# Fitting a nanobody to a bacterial helix-turn-helix protein

How do you cover a greasy patch that has charged and polar groups all around it? Nonpolar side chains favor burial, while polar ones need new partners for any water they give up. A largely helical site on a bacterial HTH cro/C1-type domain-containing protein poses this problem to a nanobody.

Structures and outcomes here are computed: each verdict comes from a modelled interface, not a laboratory measurement.

Target sequence: MIRQPENFPEQVKEVRRQLGLSQEELAHALGVSFATVNRWENGKTMPSKLAQRQFVSFCMDKNIDPTTGTGKP

Starting nanobody: EVQLVESGGGTVQPGGSLRLSCEVSGTNYRLGLEGWDRQAPGKQRELVATIIFGTSKQYADSVKGRFAISRDKDKNTVYLEMNNLKPEDTAVYYCDVLGKDLATGKKVESWGQGTQVTVSS

Folding the sequences together gives this model.
Amino acid sequence: MIRQPENFPEQVKEVRRQLGLSQEELAHALGVSFATVNRWENGKTMPSKLAQRQFVSFCMDKNIDPTTGTGKP
Amino acid sequence: EVQLVESGGGTVQPGGSLRLSCEVSGTNYRLGLEGWDRQAPGKQRELVATIIFGTSKQYADSVKGRFAISRDKDKNTVYLEMNNLKPEDTAVYYCDVLGKDLATGKKVESWGQGTQVTVSS
């Protein structure tokens, strides 16, 4: 059984896993700082509305579903 | 196109509860974000709650522990359960979504006309 990413930090990690990206590479692709992605994955900062929309748009542009855990969009 | 209809607003006393509904119409789309914003008179629109890809829920600090967002995929409806309501929760509540049209691959963004919530004695 594959664990479904249930919260935002886990979804961010899953996106990086599916794309083979570092935190810095994902930050660059999203247009946010490395520190922002790091804080998201560590659960330190709730993303702003803009950041949430950027993340969702990025996943859709890449045909990624961060909740599947299987890597298929 | 995706269209949204909010309902469930009304007037309640402090400490009361309401459930807002946002019916999402249309076909052949995938939603990655569903959420609720609110705007009180003379204030800027603010985020209340979101669901990211159907599982990740985010809440504004001011409503955490009192409000709960959920989605009924079978009815294409997003809910906001509001408990222990306070006068400062008085606002027009707007449902919004971000998704992808599966036929064209284009981004789908939409929001509704809003539903009024009034908390007063």

A script chooses the mutations, and each design is built from and compared with the best one so far, called the reference. Numbering runs sequentially along each chain, without an antibody scheme. Target residues are always labelled as such; all others belong to the nanobody, whose binding loops are CDR1, CDR2 and CDR3.

## Design 1: p.Thr55Ser

What happens when Thr55 in CDR2 loses its methyl group?

Result: The ranking is about the same, and the starting design remains the reference. Serine keeps the hydrogen bond to target Gln11 but gives up one to the backbone of target Pro5, along with packing against target Glu6. Arg30 also stops packing against target Asp65. These lost contacts appear to matter little.

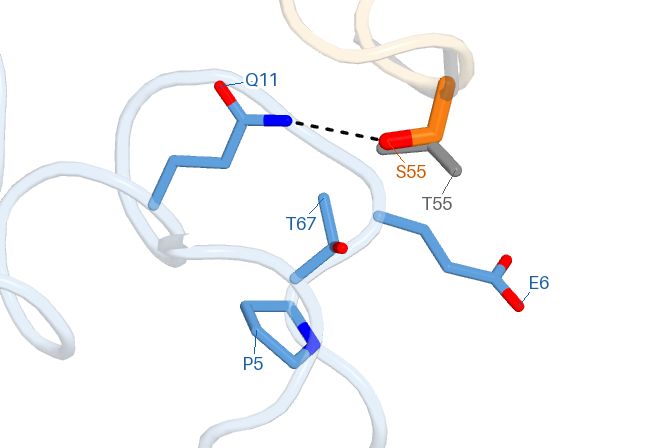
The p.Thr55Ser site, with the old side chain in gray, the new one in orange, and target Pro5, Glu6 and Gln11 in blue. The close-ups each come from a single predicted structure, whose polar contacts are dashed; a bond that most other predictions lack is treated as absent in the text.

## Design 2: p.Phe53Asn and p.Asp96Tyr

What if CDR2 trades a ring for an amide while CDR3 trades an acid for a ring?

Result: The design ranks far worse and is dropped. In the reference, Phe53 lies against target Phe55, Val56, Cys59 and Pro66, and Asp96 forms a salt bridge with target Lys49. The variant cannot be placed reliably on the target. Losing either the hydrophobic cover or the charge pair could be responsible.

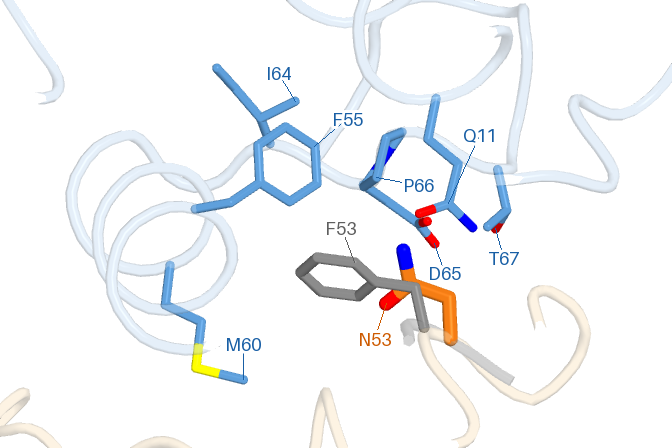
The p.Phe53Asn mutation, overlaid on the reference pose near target Phe55 and Pro66.

## Design 3: p.Leu31Ile and p.Gly32Arg

How does CDR1 respond to isoleucine at position 31 and arginine in place of the neighboring glycine?

Result: The modelled interface improves, and both mutations enter the reference. Leu31 and Gly32 only graze the target. Ile31 makes no consistent contact, but Arg32 rests against target Met60 and forms a salt bridge with target Asp65, which Arg30 releases.

Elsewhere, Phe53 reaches target Asp65, Leu98 meets target Met60, and Lys107 hydrogen-bonds to target Ser57. Framework Arg45 no longer sits near the like charge of target Lys49. Arginine's long stem and charged tip plausibly suit a methionine beside an acid, though neither mutation is tested alone.

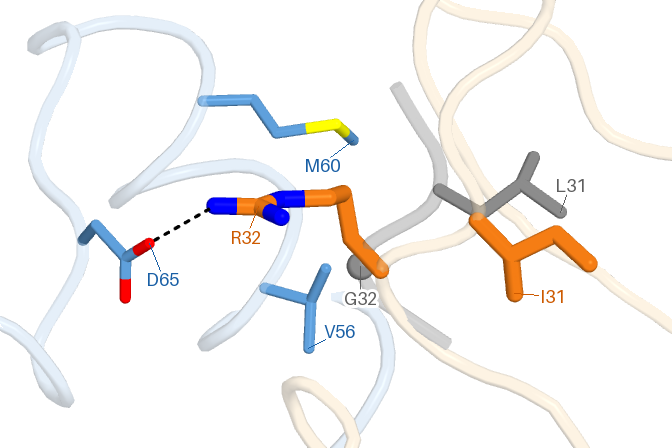
The p.Leu31Ile and p.Gly32Arg mutations beside target Val56, Met60 and Asp65.

## Design 4: p.Ser56Arg and p.Gly99Glu

What do long, charged side chains do at these small positions in CDR2 and CDR3?

Result: The predicted effect is strongly negative, so the reference stands. Ser56 nestles against target Asn7 and Phe8, hydrogen-bonding to the latter's backbone, while Gly99 brushes target Met60. No dependable pose emerges for the variant. Crowding or an altered loop shape may be the cause.

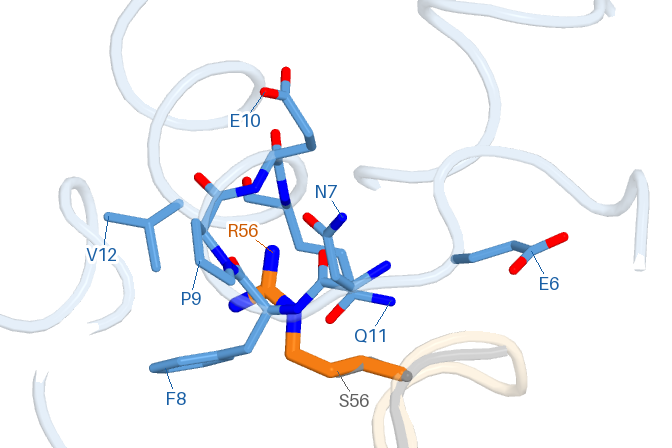
The p.Ser56Arg mutation, superimposed on the reference pose by target Asn7, Phe8 and Gln11.

## Design 5: p.Phe53Asn and p.Lys107Pro

How does asparagine at position 53 fare alongside a proline in CDR3?

Result: The modelled interface deteriorates sharply, and neither mutation is kept. Besides the Phe53 ring, the design removes Lys107, which touches target Met60, hydrogen-bonds to target Ser57 and pairs with the charge of target Asp61. Proline's side chain cannot supply those polar interactions, but the variant's placement is too uncertain to read new contacts.

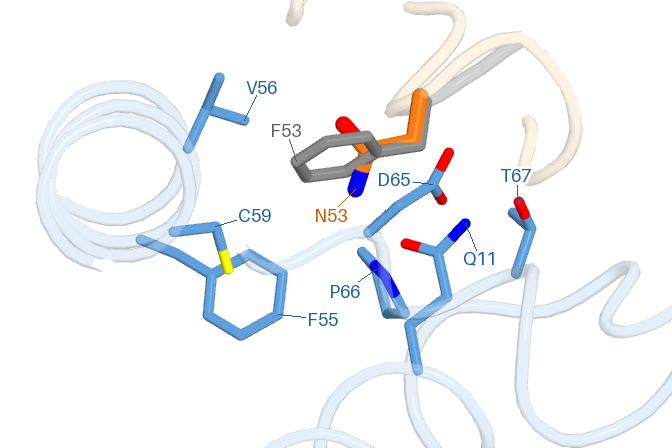
The p.Phe53Asn mutation, laid over the reference pose with target Phe55, Val56, Cys59 and Pro66.

## Design 6: p.Phe53Ile and p.Thr55His

What follows when CDR2 takes a branched hydrocarbon at 53 and an imidazole at 55?

Result: This pair ranks far worse and is discarded. Ile53 retains phenylalanine's partners except target Asp65. His55 touches target Thr67 but lacks threonine's hydrogen bonds to target Gln11 and the target Pro5 backbone. Those losses, or a poorer fit at 53, may outweigh new packing between framework Asp37 and target Lys49.

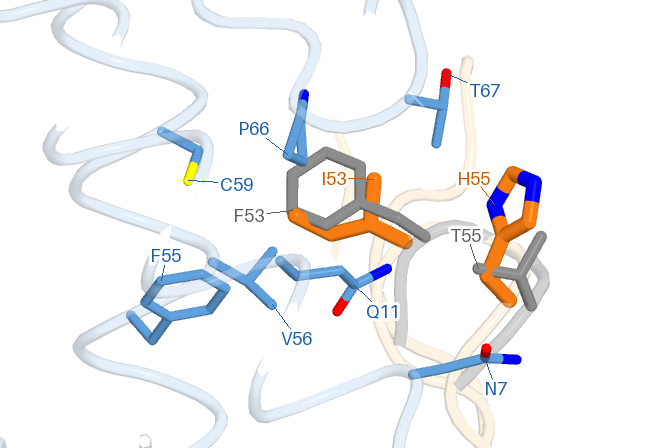
The p.Phe53Ile and p.Thr55His mutations among target Gln11, Phe55, Pro66 and Thr67.

## Design 7: p.Phe53His

Does a smaller, more polar aromatic ring at position 53 change anything?

Result: The predicted effect is neutral, and the reference keeps Phe53. Histidine loses touch with target Asp65 but still covers target Phe55, Val56, Cys59 and Pro66, and it adds packing and a hydrogen bond to target Gln11. A flat ring seems able to serve here even when it is polar.

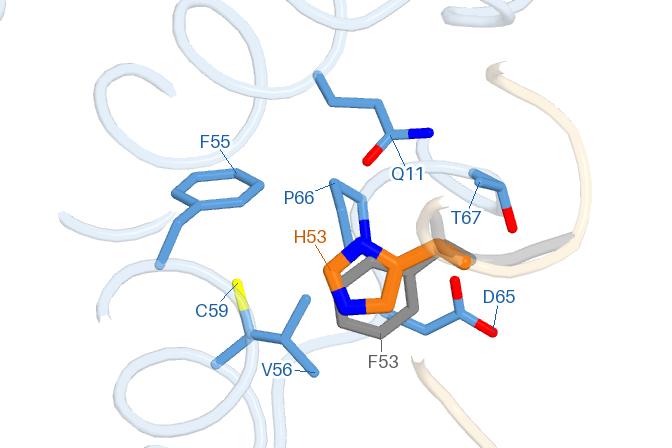
The p.Phe53His mutation with target Gln11, Phe55, Val56, Cys59 and Pro66.

## Design 8: p.Phe53Thr and p.Gln58Ser

What if both of these CDR2 residues become short alcohols?

Result: The pair is predicted to diminish binding and is left behind. Thr53 only skims target Asp65, Pro66 and Thr67, and Ser58 hardly reaches target Met46, where glutamine rested. Arg32 loses its target contacts, and Ile52 its backbone hydrogen bond to target Gln11. New packing by Ile31 and Ile52 apparently fails to compensate.

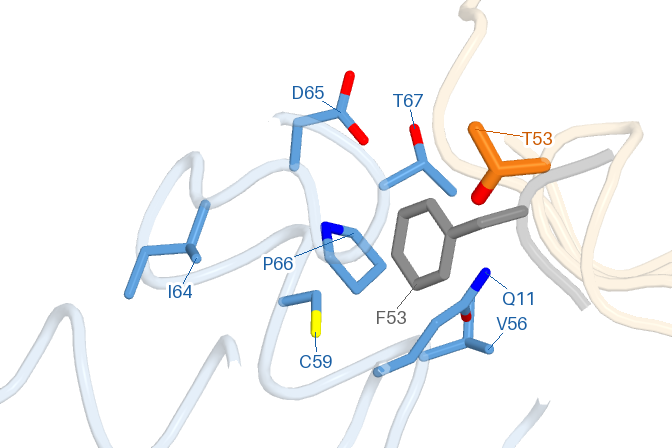
The p.Phe53Thr mutation near target Asp65, Pro66 and Thr67.

## Design 9: p.Phe53Thr

What does threonine at position 53 do by itself?

Result: It also ranks worse, so Phe53 stays. Thr53 hydrogen-bonds to target Gln11 and touches target Pro66, but no longer reaches target Phe55, Val56 or Cys59. The Arg32 salt bridge disappears, while Thr55 gains contact with target Glu6. This mutation alone is enough to lower the ranking, probably because threonine covers too little of the hydrophobic patch.

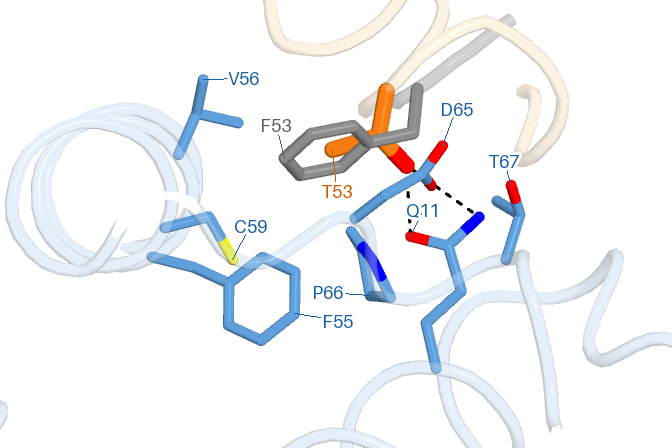
The p.Phe53Thr mutation alongside target Gln11, Phe55, Val56, Cys59 and Pro66.

## Design 10: p.Ser56Ala

What is the effect of removing the hydroxyl from Ser56 in CDR2?

Result: The mutation is predicted to boost binding, and this design becomes the reference. Alanine still sits against target Asn7 and Phe8, without serine's hydrogen bond to the target Phe8 backbone. That bond may not repay the cost of stripping water from the hydroxyl, whereas a methyl group is easily buried beside an aromatic residue.

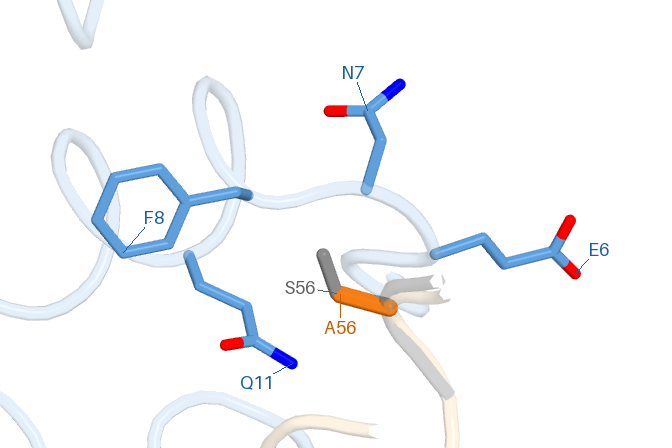
The p.Ser56Ala mutation next to target Asn7 and Phe8.

## Design 11: p.Leu33Ser and p.Lys100Asp

How do a small polar residue in CDR1 and a charge reversal in CDR3 play out?

Result: The design ranks far worse, leaving the reference unchanged. Leu33 ordinarily lies across target Gln52, Arg53 and Val56, and Lys100 hydrogen-bonds to target Asn63. The variant has no trustworthy placement. Serine may leave a gap, or aspartate may be unwelcome near the target's acidic residues.

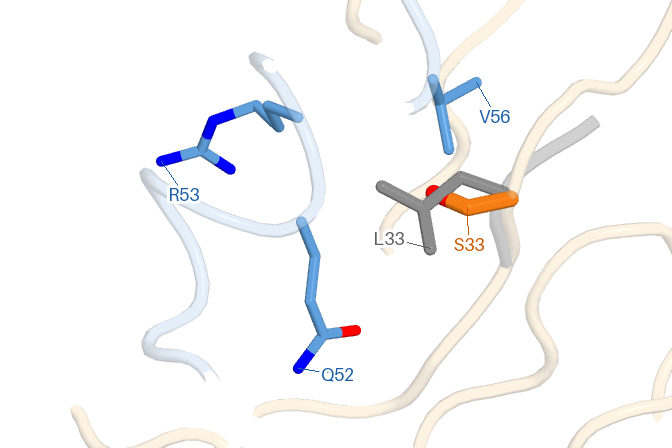
The p.Leu33Ser mutation, mapped onto the reference pose beside target Gln52, Arg53 and Val56.

## Design 12: p.Ile52Asn and p.Phe53Leu

What happens with an amide at 52 and a leucine at 53 in CDR2?

Result: The modelled interface deteriorates, and the pair is not retained. Asn52 keeps the backbone hydrogen bond to target Gln11, bonds to target Gln52 and touches target Val56, but abandons isoleucine's packing against target Phe8 and Phe55. Leu53 also misses target Phe55, and Ala56 loses target Phe8. Uncovering these rings plausibly costs more than is gained from new contacts, such as a backbone hydrogen bond between Lys57 and target Glu6.

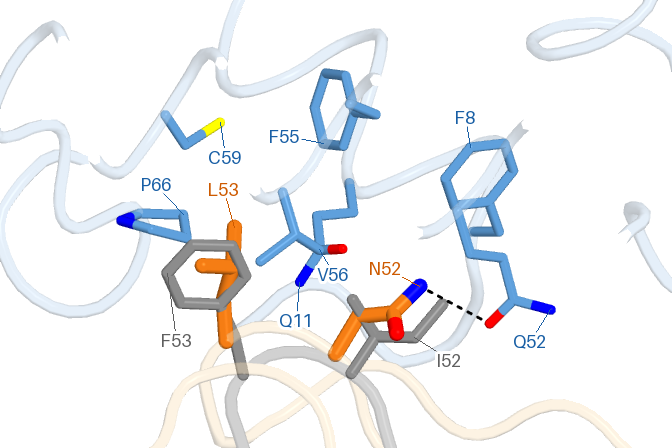
The p.Ile52Asn and p.Phe53Leu mutations with target Phe8, Gln11, Gln52 and Phe55.

## Design 13: p.Leu33Asn and p.Leu98Asn

What if leucines in CDR1 and CDR3 become polar residues of similar size?

Result: The predicted effect is negative, and both leucines stay. Asn33 hydrogen-bonds to target Gln52 and still meets target Val56, but loses target Arg53. Asn98 only grazes target Arg53, Val56 and Met60, which leucine covered. Arg32 and Phe53 also lose interactions with target Asp65. This helix face seems to prefer hydrocarbon, though each mutation's share is unknown.

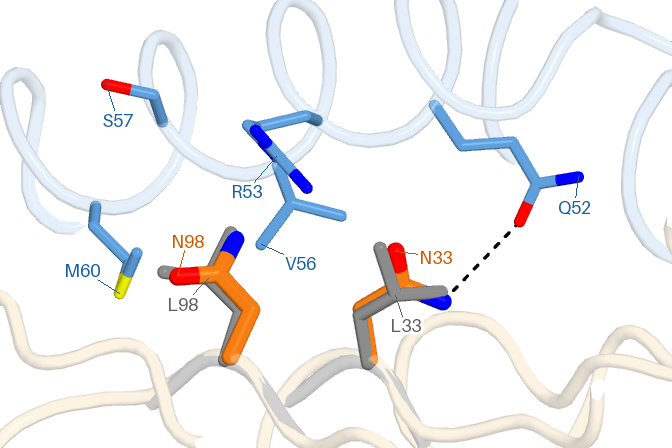
The p.Leu33Asn and p.Leu98Asn mutations by target Gln52, Arg53, Val56 and Met60.

## Design 14: p.Leu98Asn and p.Lys100Pro

How does asparagine at 98 behave with a nearby proline in CDR3?

Result: This combination ranks worse and is set aside. Asn98 retains just a faint contact with target Arg53, while position 100 exchanges its hydrogen bond to target Asn63 for packing against target Met60. Lost leucine packing could explain both Asn98 designs, but neither isolates it.

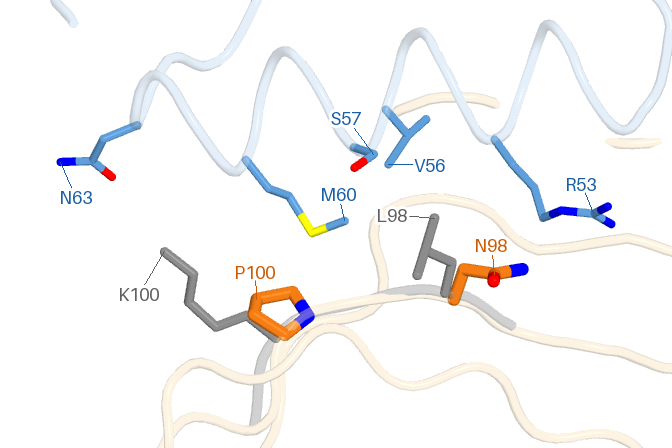
The p.Leu98Asn and p.Lys100Pro mutations near target Arg53, Met60 and Asn63.

## Design 15: p.Ala56Tyr

What does a phenol ring do at position 56, beside target Phe8?

Result: It is predicted to diminish binding greatly, so Ala56 remains. Tyrosine touches target Asn7 and Phe8 as alanine does, but its neighbors' contacts change. Ile52 loses target Phe55 and its backbone hydrogen bond to target Gln11, and framework Leu47 leaves target Met46. Although Gln58 gains hydrogen bonds, the added bulk probably pushes CDR2 out of its close fit.

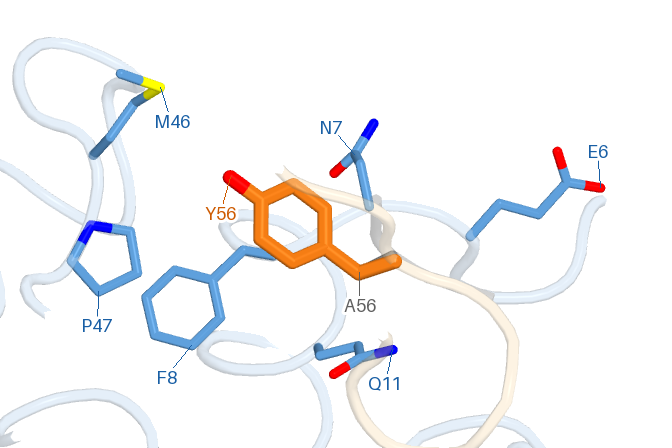
The p.Ala56Tyr mutation with target Asn7, Phe8, Gln11 and Met46.

## Design 16: p.Phe53Tyr

Does adding a hydroxyl to the Phe53 ring make a difference?

Result: The ranking hardly moves, and the reference holds. Tyr53 stays against target Val56, Cys59 and Pro66 while losing target Phe55 and Asp65. The Arg32 salt bridge goes too, suggesting it is dispensable here, and Lys107 adds packing against target Asp61. As with histidine, an aromatic ring appears sufficient.

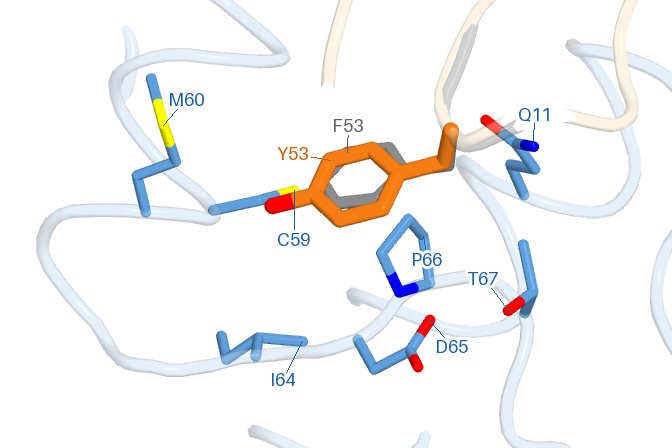
The p.Phe53Tyr mutation beside target Cys59, Asp65 and Pro66.

## Design 17: p.Lys57Leu and p.Glu109Leu

What happens when leucine replaces a charged residue in both CDR2 and CDR3?

Result: The predicted effect is positive, and both mutations are carried forward. Position 57 has no stable target contact before or after. At 109, a salt bridge with target Arg53 gives way to packing against that same residue. Leucine may suit arginine's hydrocarbon stem, especially as Asp96 pairs with its charge in this design, but an indirect contribution from Leu57 cannot be excluded.

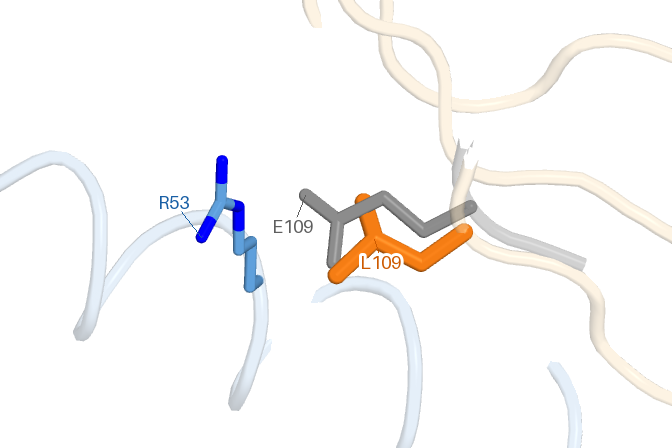
The p.Glu109Leu mutation and target Arg53.

## The final nanobody

Design 17 is the best overall. It carries p.Leu31Ile, p.Gly32Arg, p.Ser56Ala, p.Lys57Leu and p.Glu109Leu, and ranks far better than the start. Its interface is confidently predicted, though whether it really binds is unknown.

Final sequence: EVQLVESGGGTVQPGGSLRLSCEVSGTNYRIRLEGWDRQAPGKQRELVATIIFGTALQYADSVKGRFAISRDKDKNTVYLEMNNLKPEDTAVYYCDVLGKDLATGKKVLSWGQGTQVTVSS

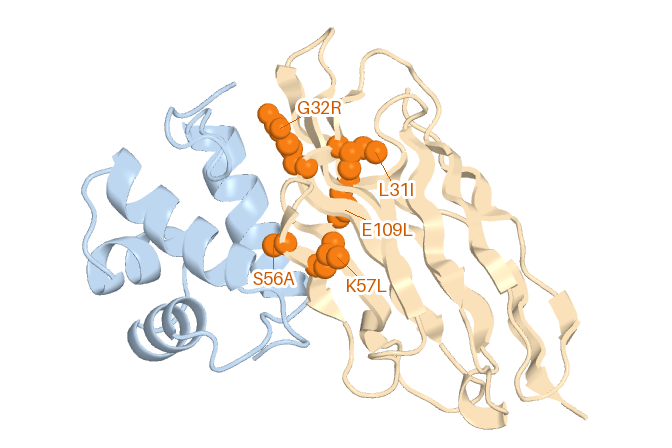
The whole final complex, with the target in pale blue, the nanobody in pale orange, and side chains that differ from the start as orange spheres.

## What this target wants from a binder

The predictions favor a hydrophobic center built around CDR2. Position 53 does best with an aromatic ring over target Val56, Cys59 and Pro66, with phenylalanine, histidine and tyrosine ranking alike. Position 56 favors a small nonpolar side chain against target Asn7 and Phe8. Paired mutations give less direct support for Ile52 against target Phe8 and Phe55, and for Leu33 and Leu98 along target Arg53 and Val56.

Around that center, the favored design gives polar groups partners. Thr50 hydrogen-bonds to target Gln52, and Thr55 to target Gln11. Asp37 and Asp96 meet target Lys49, Arg32 meets target Asp65, and Lys107 meets target Asp61. Not every polar contact needs preserving, as Ala56 and Leu109 suggest.

The predictions argue most directly against a short polar residue like threonine at 53 and a bulky one like tyrosine at 56. With less certainty about individual positions, they also disfavor polar replacements for the hydrocarbon side chains at 33, 52 and 98.